Client: How does this nanobody sit on its target, the plant 14-3-3-like protein GF14 phi?

Target: MAPSVKQTREDLICKAKLAEKAERYDDMVKFMEKIAVTCSGNLTVEERNLFASSFKSVIGTRRMAWRIVSSIGKKDESDGKEQQSEIARDYLTEIEIELTEICERILKLLDQKLIPAAKDADSKVSYLKLKGDYYRYMAEYMVGSERKDAAENTLKTYKAAQDIATKELTPASHLRLGLVLNFSVFYYEILNSSDKACALAKEAFEAAVSEMEGAEGDESFADSAMIIQLLRDNLKLWTGEDEDEIMEPSE

Starting nanobody: EVQLVESGGGLVQPGGSLRLSCAASGFTLRNLDAAWFRQAPGKEREFVAESTRDGGTRYGASVVGRFTMSRDDSKNTVYLQMNSLRAEDTAVYYCAAGPDFRTLNGLGYWGQGTLVTVSS

The predicted pose of the binder on its target:
């Protein structure tokens, strides 16, 4: 039996890192997909982070493009530039096709490979959060029943992740806090429910600060402290409340 | 290149006024939320004002009634008019905007800040 010339797992990781540095993100995604498939979804922490980063990079350019073209198209419409507005709408449709293709690509890998293989709470929460994130991205540009379906899948998936995170992870866990951050943004931006967004963010913020009390300067909480600041920023933005009111202990 | 650039900071006497600008390049602010934050030396970053994509505005309790946020979509710029300035308004003022500046590692943009000093 001749030796296989197939890429090894270690070679694929190296190529993914090179592709990232070279800003070849489509290649980076391809290498990380191959790892996910050939290892039956059993990724290391490093591989999980590279996988998420690769898809964030490819979806990110399309999400920004969508926002820019949408804004230009709305301005053209309000200015009475009918032909230009119609061209922008057509181009938005092309971008939305790409967005859907990327989202469905990662959701399929999550559902068929990564989530079924996840054994520990960290992996489960990470993959479910990622699944919720990509349904949320679909809801950003979808309308009507498709938007409603994407939002329902986002809610269901974030709740499943939250159930695991509250049971298995401490309040100051950066994975638990990162989930709550994105989940609260989903309530605010997609469901237009500022009350639920603020309640979720405030509860998580207060519980995390309470756990970290007396551990000032502990490097193990550096990532958590950054996310706590983002939760605080969002709460202040969403409520306009005084800093003192946001930081009051809950019952 | 995509960025936000704040300008208009400087030294002002108590009771005075300043107008800060935040200009976007590489993307348009129309249909995006934009916000101002500030950070005084040794303090946590504090919310100042928001202009929502739907045309609403909101203000932090410490500045309501004194500060006014506005937009000029033709210049791709948001503004913060600061009146009746006090010593405690001394801070670096930051602008944030974009499709996703509220999530971890999101597609949002923050400026580098502009210093406002209120001193007699």
């Amino acid at each position: 039996m001749a030796p296989s010339v197939k890429q090894t797992r270690e070679d694929l990781i190296c190529k993914a890192k090179l592709a990232e540095k070279a800003e070849r993100y489509d290649d980076m995604v391809k290498f990380m997909e191959k790892i996910a498939v050939t290892c039956s979804g059993n990724l290391t922490v490093e591989e999980r982070n590279l996988f998420a980063s690769s898809f964030k990079s490819v979806i990110g350019t399309r999400r920004m493009a969508w926002r820019i073209v949408s804004s230009i198209g709305k301005k053209d419409e309000s200015d009475g530039k009918e032909q230009q507005s119609e061209i922008a709408r057509d181009y938005l449709t092309e971008i939305e096709i790409e967005l859907t293709e990327i989202c469905e690509r990662i959701l399929k890998l999550l559902d068929q490979k990564l989530i079924p293989a996840a054994k520990d709470a960290d992996s489960k929460v990470s993959y479910l959060k990622l699944k919720g994130d990509y349904y949320r991205y679909m809801a950003e540009y979808m309308v009507g029943s498709e938007r409603k379906d994407a939002a329902e899948n986002t809610l269901k998936t974030y709740k499943a992740a939250q159930d695991i995170a509250t049971k298995e992870l401490t309040p100051a866990s950066h994975l638990r806090l990162g989930l709550v951050l994105n989940f609260s943004v989903f309530y605010y931006e997609i469901l237009n429910s500022s009350d639920k967004a603020c309640a979720l963010a405030k509860e998580a913020f207060e519980a995390a600060v309470s756990e970290m009390e007396g551990a000032e300067g502990d490097e193990s909480f550096a990532d958590s402290a950054m996310i706590i600041q983002l939760l605080r920023d969002n709460l202040k933005l969403w409520t306009g409340e005084d800093e003192d009111e946001i930081m009051e202990p809950s019952e | 290149e995509v960025q936000l650039v704040e300008s208009g900071g400087g030294l002002v006497q108590p009771g005075g006024s300043l107008r800060l600008s935040c200009a976007a390049s590489g993307f348009t602010l129309r249909n995006l939320d934009a916000a101002w934050f500030r950070q005084a030396p040794g303090k946590e970053r504090e919310f100042v004002a928001e202009s929502t994509r739907d045309g609403g505005t909101r203000y932090g309790a410490s500045v309501v009634g004194r500060f006014t946020m506005s937009r000029d979509d033709s210049k791709n710029t948001v503004y913060l008019q600061m009146n009746s300035l006090r010593a405690e308004d001394t801070a670096v003022y930051y602008c944030a905007a974009g499709p996703d500046f509220r999530t971890l590692n999101g597609l949002g943009y923050w400026g580098q800040g502009t210093l406002v000093t209120v001193s007699s």

Consultant: CDR3 reaches across the target's helices, from R63 and M64 to L230 and L237. CDR1 lies around M64 and R67, and the framework meets R232 and D233. Numbering is sequential along each chain. Every structure and binding change here is computed, not measured. Each design is compared with the best so far, the reference.

Client: Is the nanobody swap P99D expected to enhance or reduce affinity?

Consultant: To reduce it. This CDR3 proline rests on the target's M64 and R67, and aspartate leaves no reliable pose. The ring's rigidity or nonpolar surface may matter.

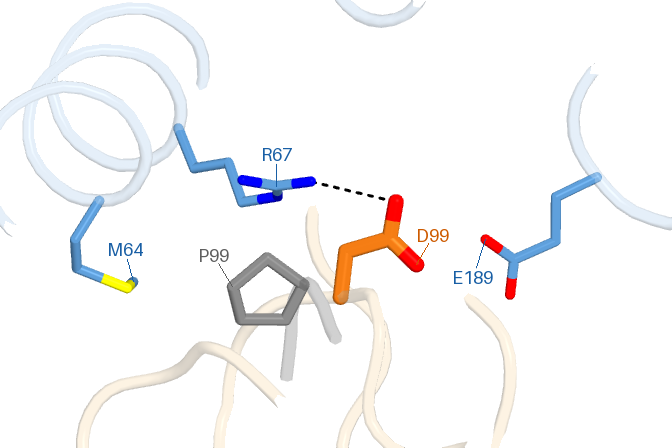
P99D near target M64, R67 and E189, with the old side chain gray, the new orange and target residues blue. Throughout, dashed lines are the polar contacts of just the one model drawn; some don't hold up in repeat predictions, and the text doesn't count them.

Client: What's the predicted effect of G55R, T103S and L104I?

Consultant: Neutral, so the reference stands. The pose shifts, and CDR2's R55 gains a hydrogen bond to target Y188. In CDR3, S103 only grazes N182 and V185, where threonine packs, while I104 trades M226 and L230 for G178, L181 and a backbone hydrogen bond to N182. Gains and losses may cancel.

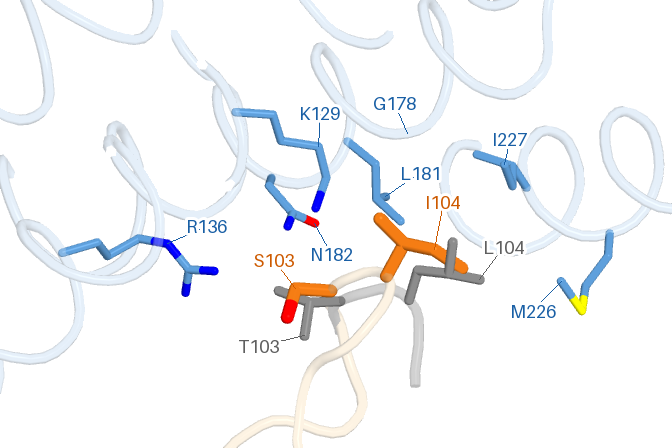
L104I and T103S near target R136, L181, N182 and I227.

Client: Which way does predicted binding move with E50D, D100E and L107G?

Consultant: Downward, with no dependable pose. In the reference, CDR2's E50 touches target L237, D100 forms a salt bridge with R63, and L107 covers G60 and R63. Altered reach or lost bulk could be responsible.

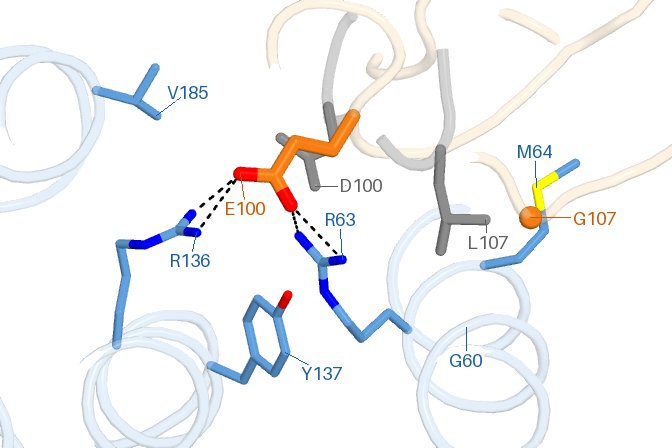
D100E and L107G near target G60, R63 and M64.

Client: Should D100N alone strengthen or weaken binding?

Consultant: It's expected to weaken it, and the placement becomes uncertain. Asparagine has aspartate's size without its charge, suggesting the salt bridge to target R63 matters.

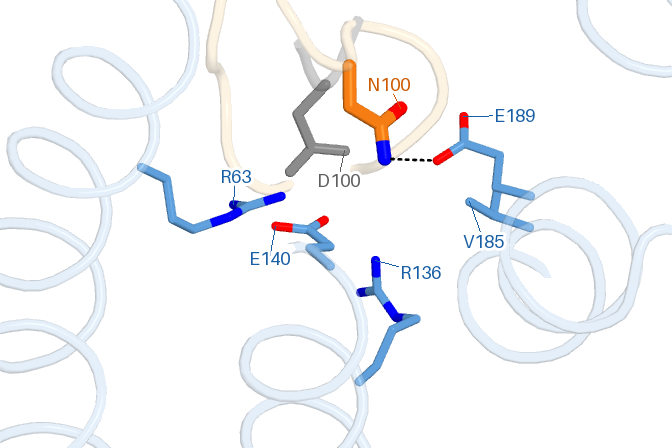
D100N near target R63, R136 and E189.

Client: And the predicted effect of L104I alone?

Consultant: Neutral, so it isn't kept. Isoleucine still meets target I227, exchanging M226 and L230 for G178 and a backbone hydrogen bond to N182. This partly nonpolar patch seems to accept either shape here.

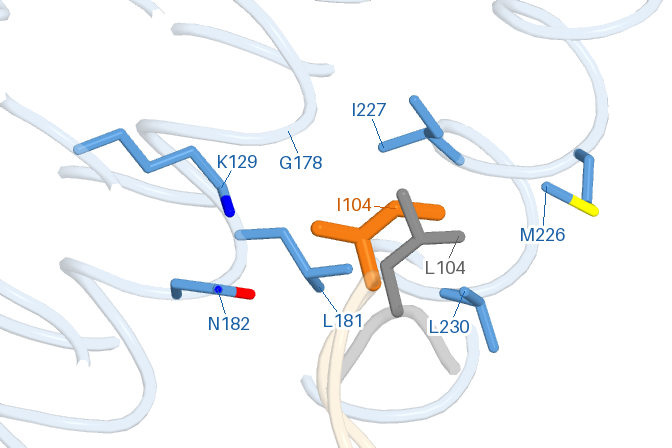
L104I among target G178, N182, M226, I227 and L230.

Client: Where do R30S and G98E take predicted binding?

Consultant: Downward, without a trustworthy pose. CDR1's R30 lies against the target's like-charged K75, and G98 has no steady contact. Serine might lose packing, or glutamate might strain CDR3; the two can't be separated.

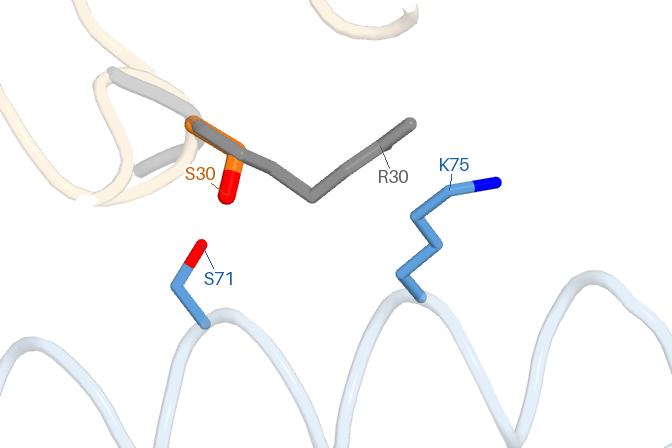
R30S near target S71 and K75, with the variant overlaid on the earlier pose.

Client: Is P99S expected to raise or lower affinity?

Consultant: To lower it, again leaving the pose unresolved. Uncharged serine suffers as aspartate does, which points to losing proline's shape against target M64 and R67.

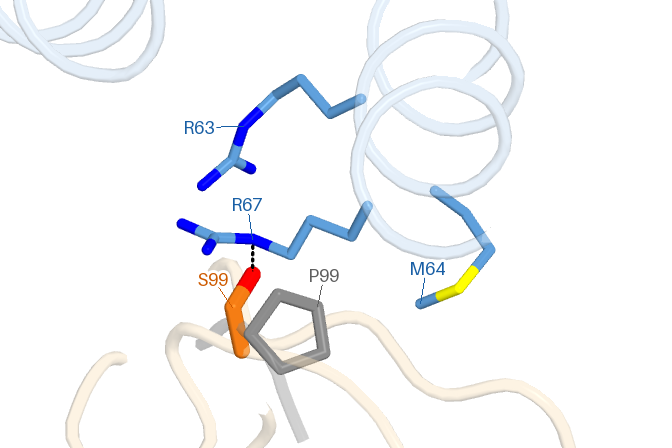
P99S beside target R63, M64 and R67.

Client: What's the predicted effect of R58Q with R102N?

Consultant: Negative, with no convincing pose. CDR2's R58 hydrogen-bonds to target Y188 and the L237 backbone. CDR3's R102 pairs with E189 and lies along N234, L237 and W238. The shorter, neutral replacements may not span those contacts.

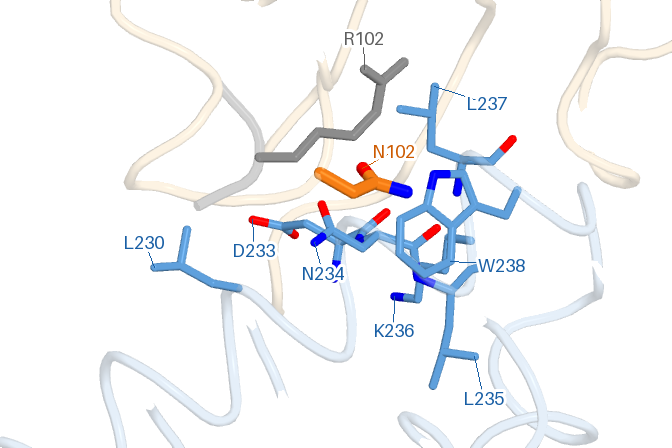
R102N near target N234, L237 and W238, with the variant overlaid on the earlier pose.

Client: Which direction does predicted binding go with R53F, T103S and N105G?

Consultant: Upward, making this the new reference. CDR2's F53 brushes target R67 and S71, where arginine has no steady contact. S103 loosens against N182 and V185, and G105 loses a backbone hydrogen bond to K56. Elsewhere, nanobody D33 gains a salt bridge to R67, P99 meets R63, and L104's backbone bonds to K129, although R102 loses E189. The benefit may come from this resettling, and no single swap can be credited.

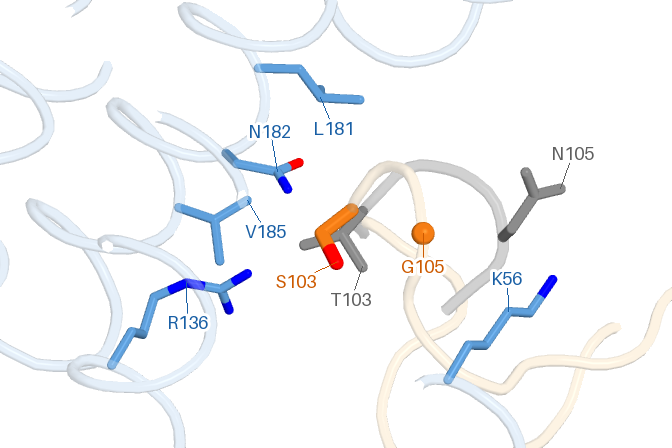
T103S and N105G near target K56, N182 and V185.

Client: Are L32Q, S103D and L107F expected to help or hurt affinity?

Consultant: To hurt it badly, with no reliable pose, so they're dropped. In the reference, CDR1's L32 packs against target M64, S103 skims L181 and V185, and L107 lies on G60 and T61. Added polarity, a buried charge or crowding could each contribute.

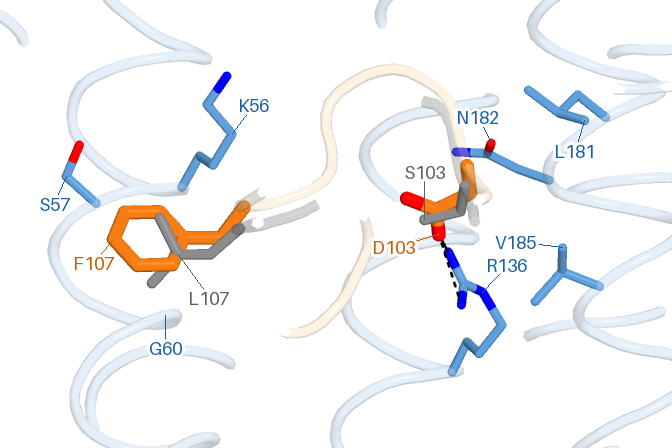
S103D and L107F near target G60, R136, L181 and V185.

Client: How is R30Y predicted to affect binding?

Consultant: Positively, and it joins the reference. Arginine now only grazes target I68, whereas tyrosine packs against I72. An uncharged ring plausibly suits this nonpolar stretch near K75.

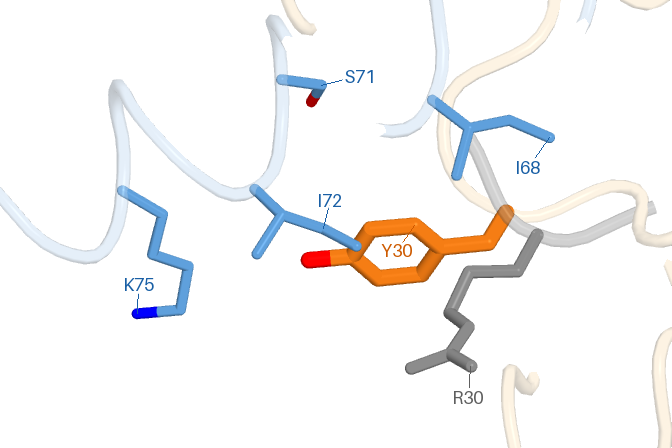
R30Y near target I68, I72 and K75.

Client: Which way does predicted binding move with T28N and L104I?

Consultant: Upward, and both enter the reference. CDR1's N28 meets target I68, as threonine does. I104 leaves I227 for G178 and L181, its backbone bonding to K129 as well as N182. F53 also gains a backbone hydrogen bond to S71. Since L104I alone is neutral in the starting design, either T28N or the changed surroundings may matter.

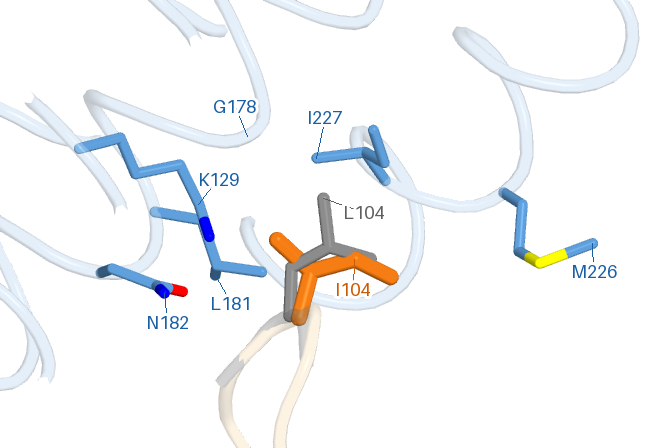
L104I among target K129, G178, L181, N182 and I227.

Client: Should L29I, G55R and A97S enhance or reduce affinity?

Consultant: Neither, by prediction, so the reference stays. Positions 29 and 97 make no steady contact before or after, and R55 merely brushes target S71. Nanobody Y109 picks up M64, while F53 loses W66 and I104 loses K129, perhaps an even trade.

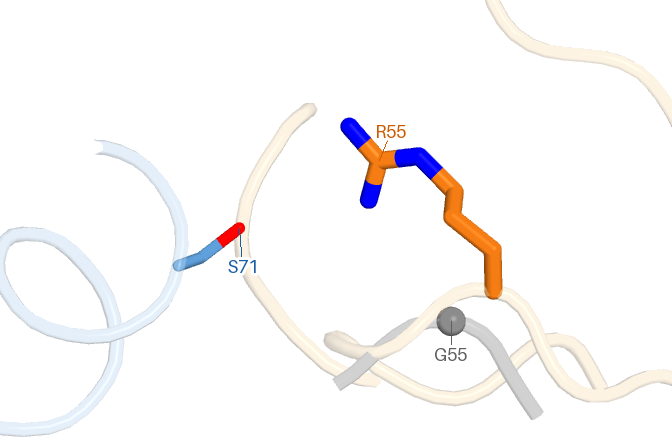
G55R beside target S71.

Client: What's the predicted effect of S103T with I104L?

Consultant: Strongly negative. Threonine presses on target N182 and V185, which serine only skims. Leucine keeps both backbone hydrogen bonds but trades L181 for I227. These modest changes don't explain so large a drop. The reverse swaps, alongside G55R, are neutral in the starting design, so context seems important.

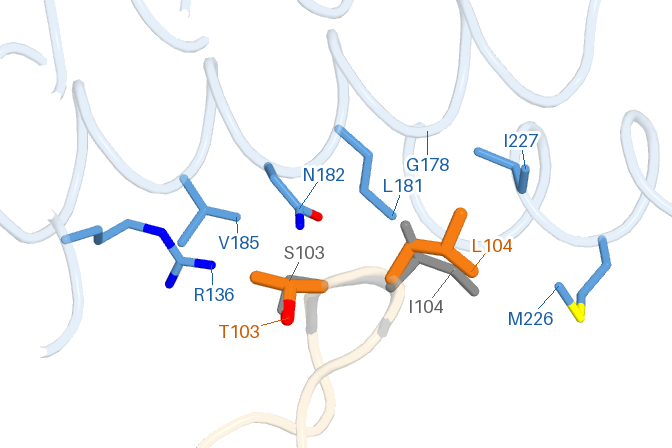
I104L and S103T near target L181, N182, V185 and I227.

Client: Which design comes out best overall?

Consultant: The one carrying T28N, R30Y, R53F, T103S, L104I and N105G. It's predicted to bind far better than the start, with a confidently modelled interface.

Final nanobody: EVQLVESGGGLVQPGGSLRLSCAASGFNLYNLDAAWFRQAPGKEREFVAESTFDGGTRYGASVVGRFTMSRDDSKNTVYLQMNSLRAEDTAVYYCAAGPDFRSIGGLGYWGQGTLVTVSS

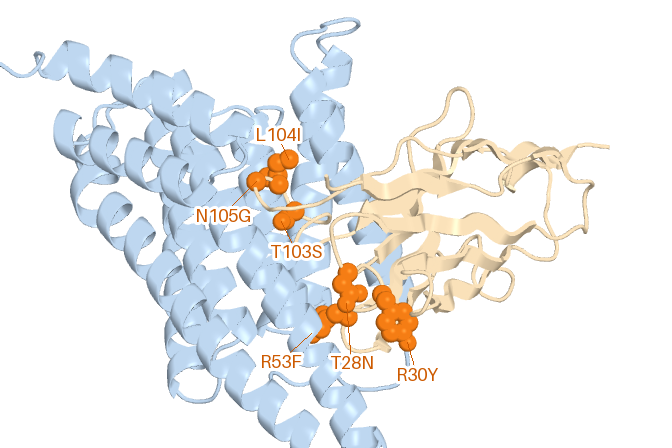
The final complex, with the target pale blue, the nanobody pale orange and changed side chains as orange spheres.

Client: So what does this target want from a binder?

Consultant: The predictions favor a CDR3 with proline at 99 against target R63, M64 and R67, and aspartate at 100 pairing with R63. In the final setting they prefer small S103 together with branched, nonpolar I104, which meets G178 and L181 while its backbone bonds to K129 and N182.

They also favor tyrosine over arginine at nanobody position 30, though its I72 contact isn't steady in the final model. That model places nonpolar F27 and L32 on target M64, aromatic F53 on W66 and R67, and L107 on G60. Nanobody D33 and R45 form salt bridges with R67 and D233, and F47, R58 and R102 gather on L237.

The predictions argue against replacing P99 with serine or aspartate, neutralizing D100, or restoring T103 and L104 together. Shortening R58 and R102, acids at 98 or 103, and resizing L107 also look risky, but that evidence comes only from combined swaps.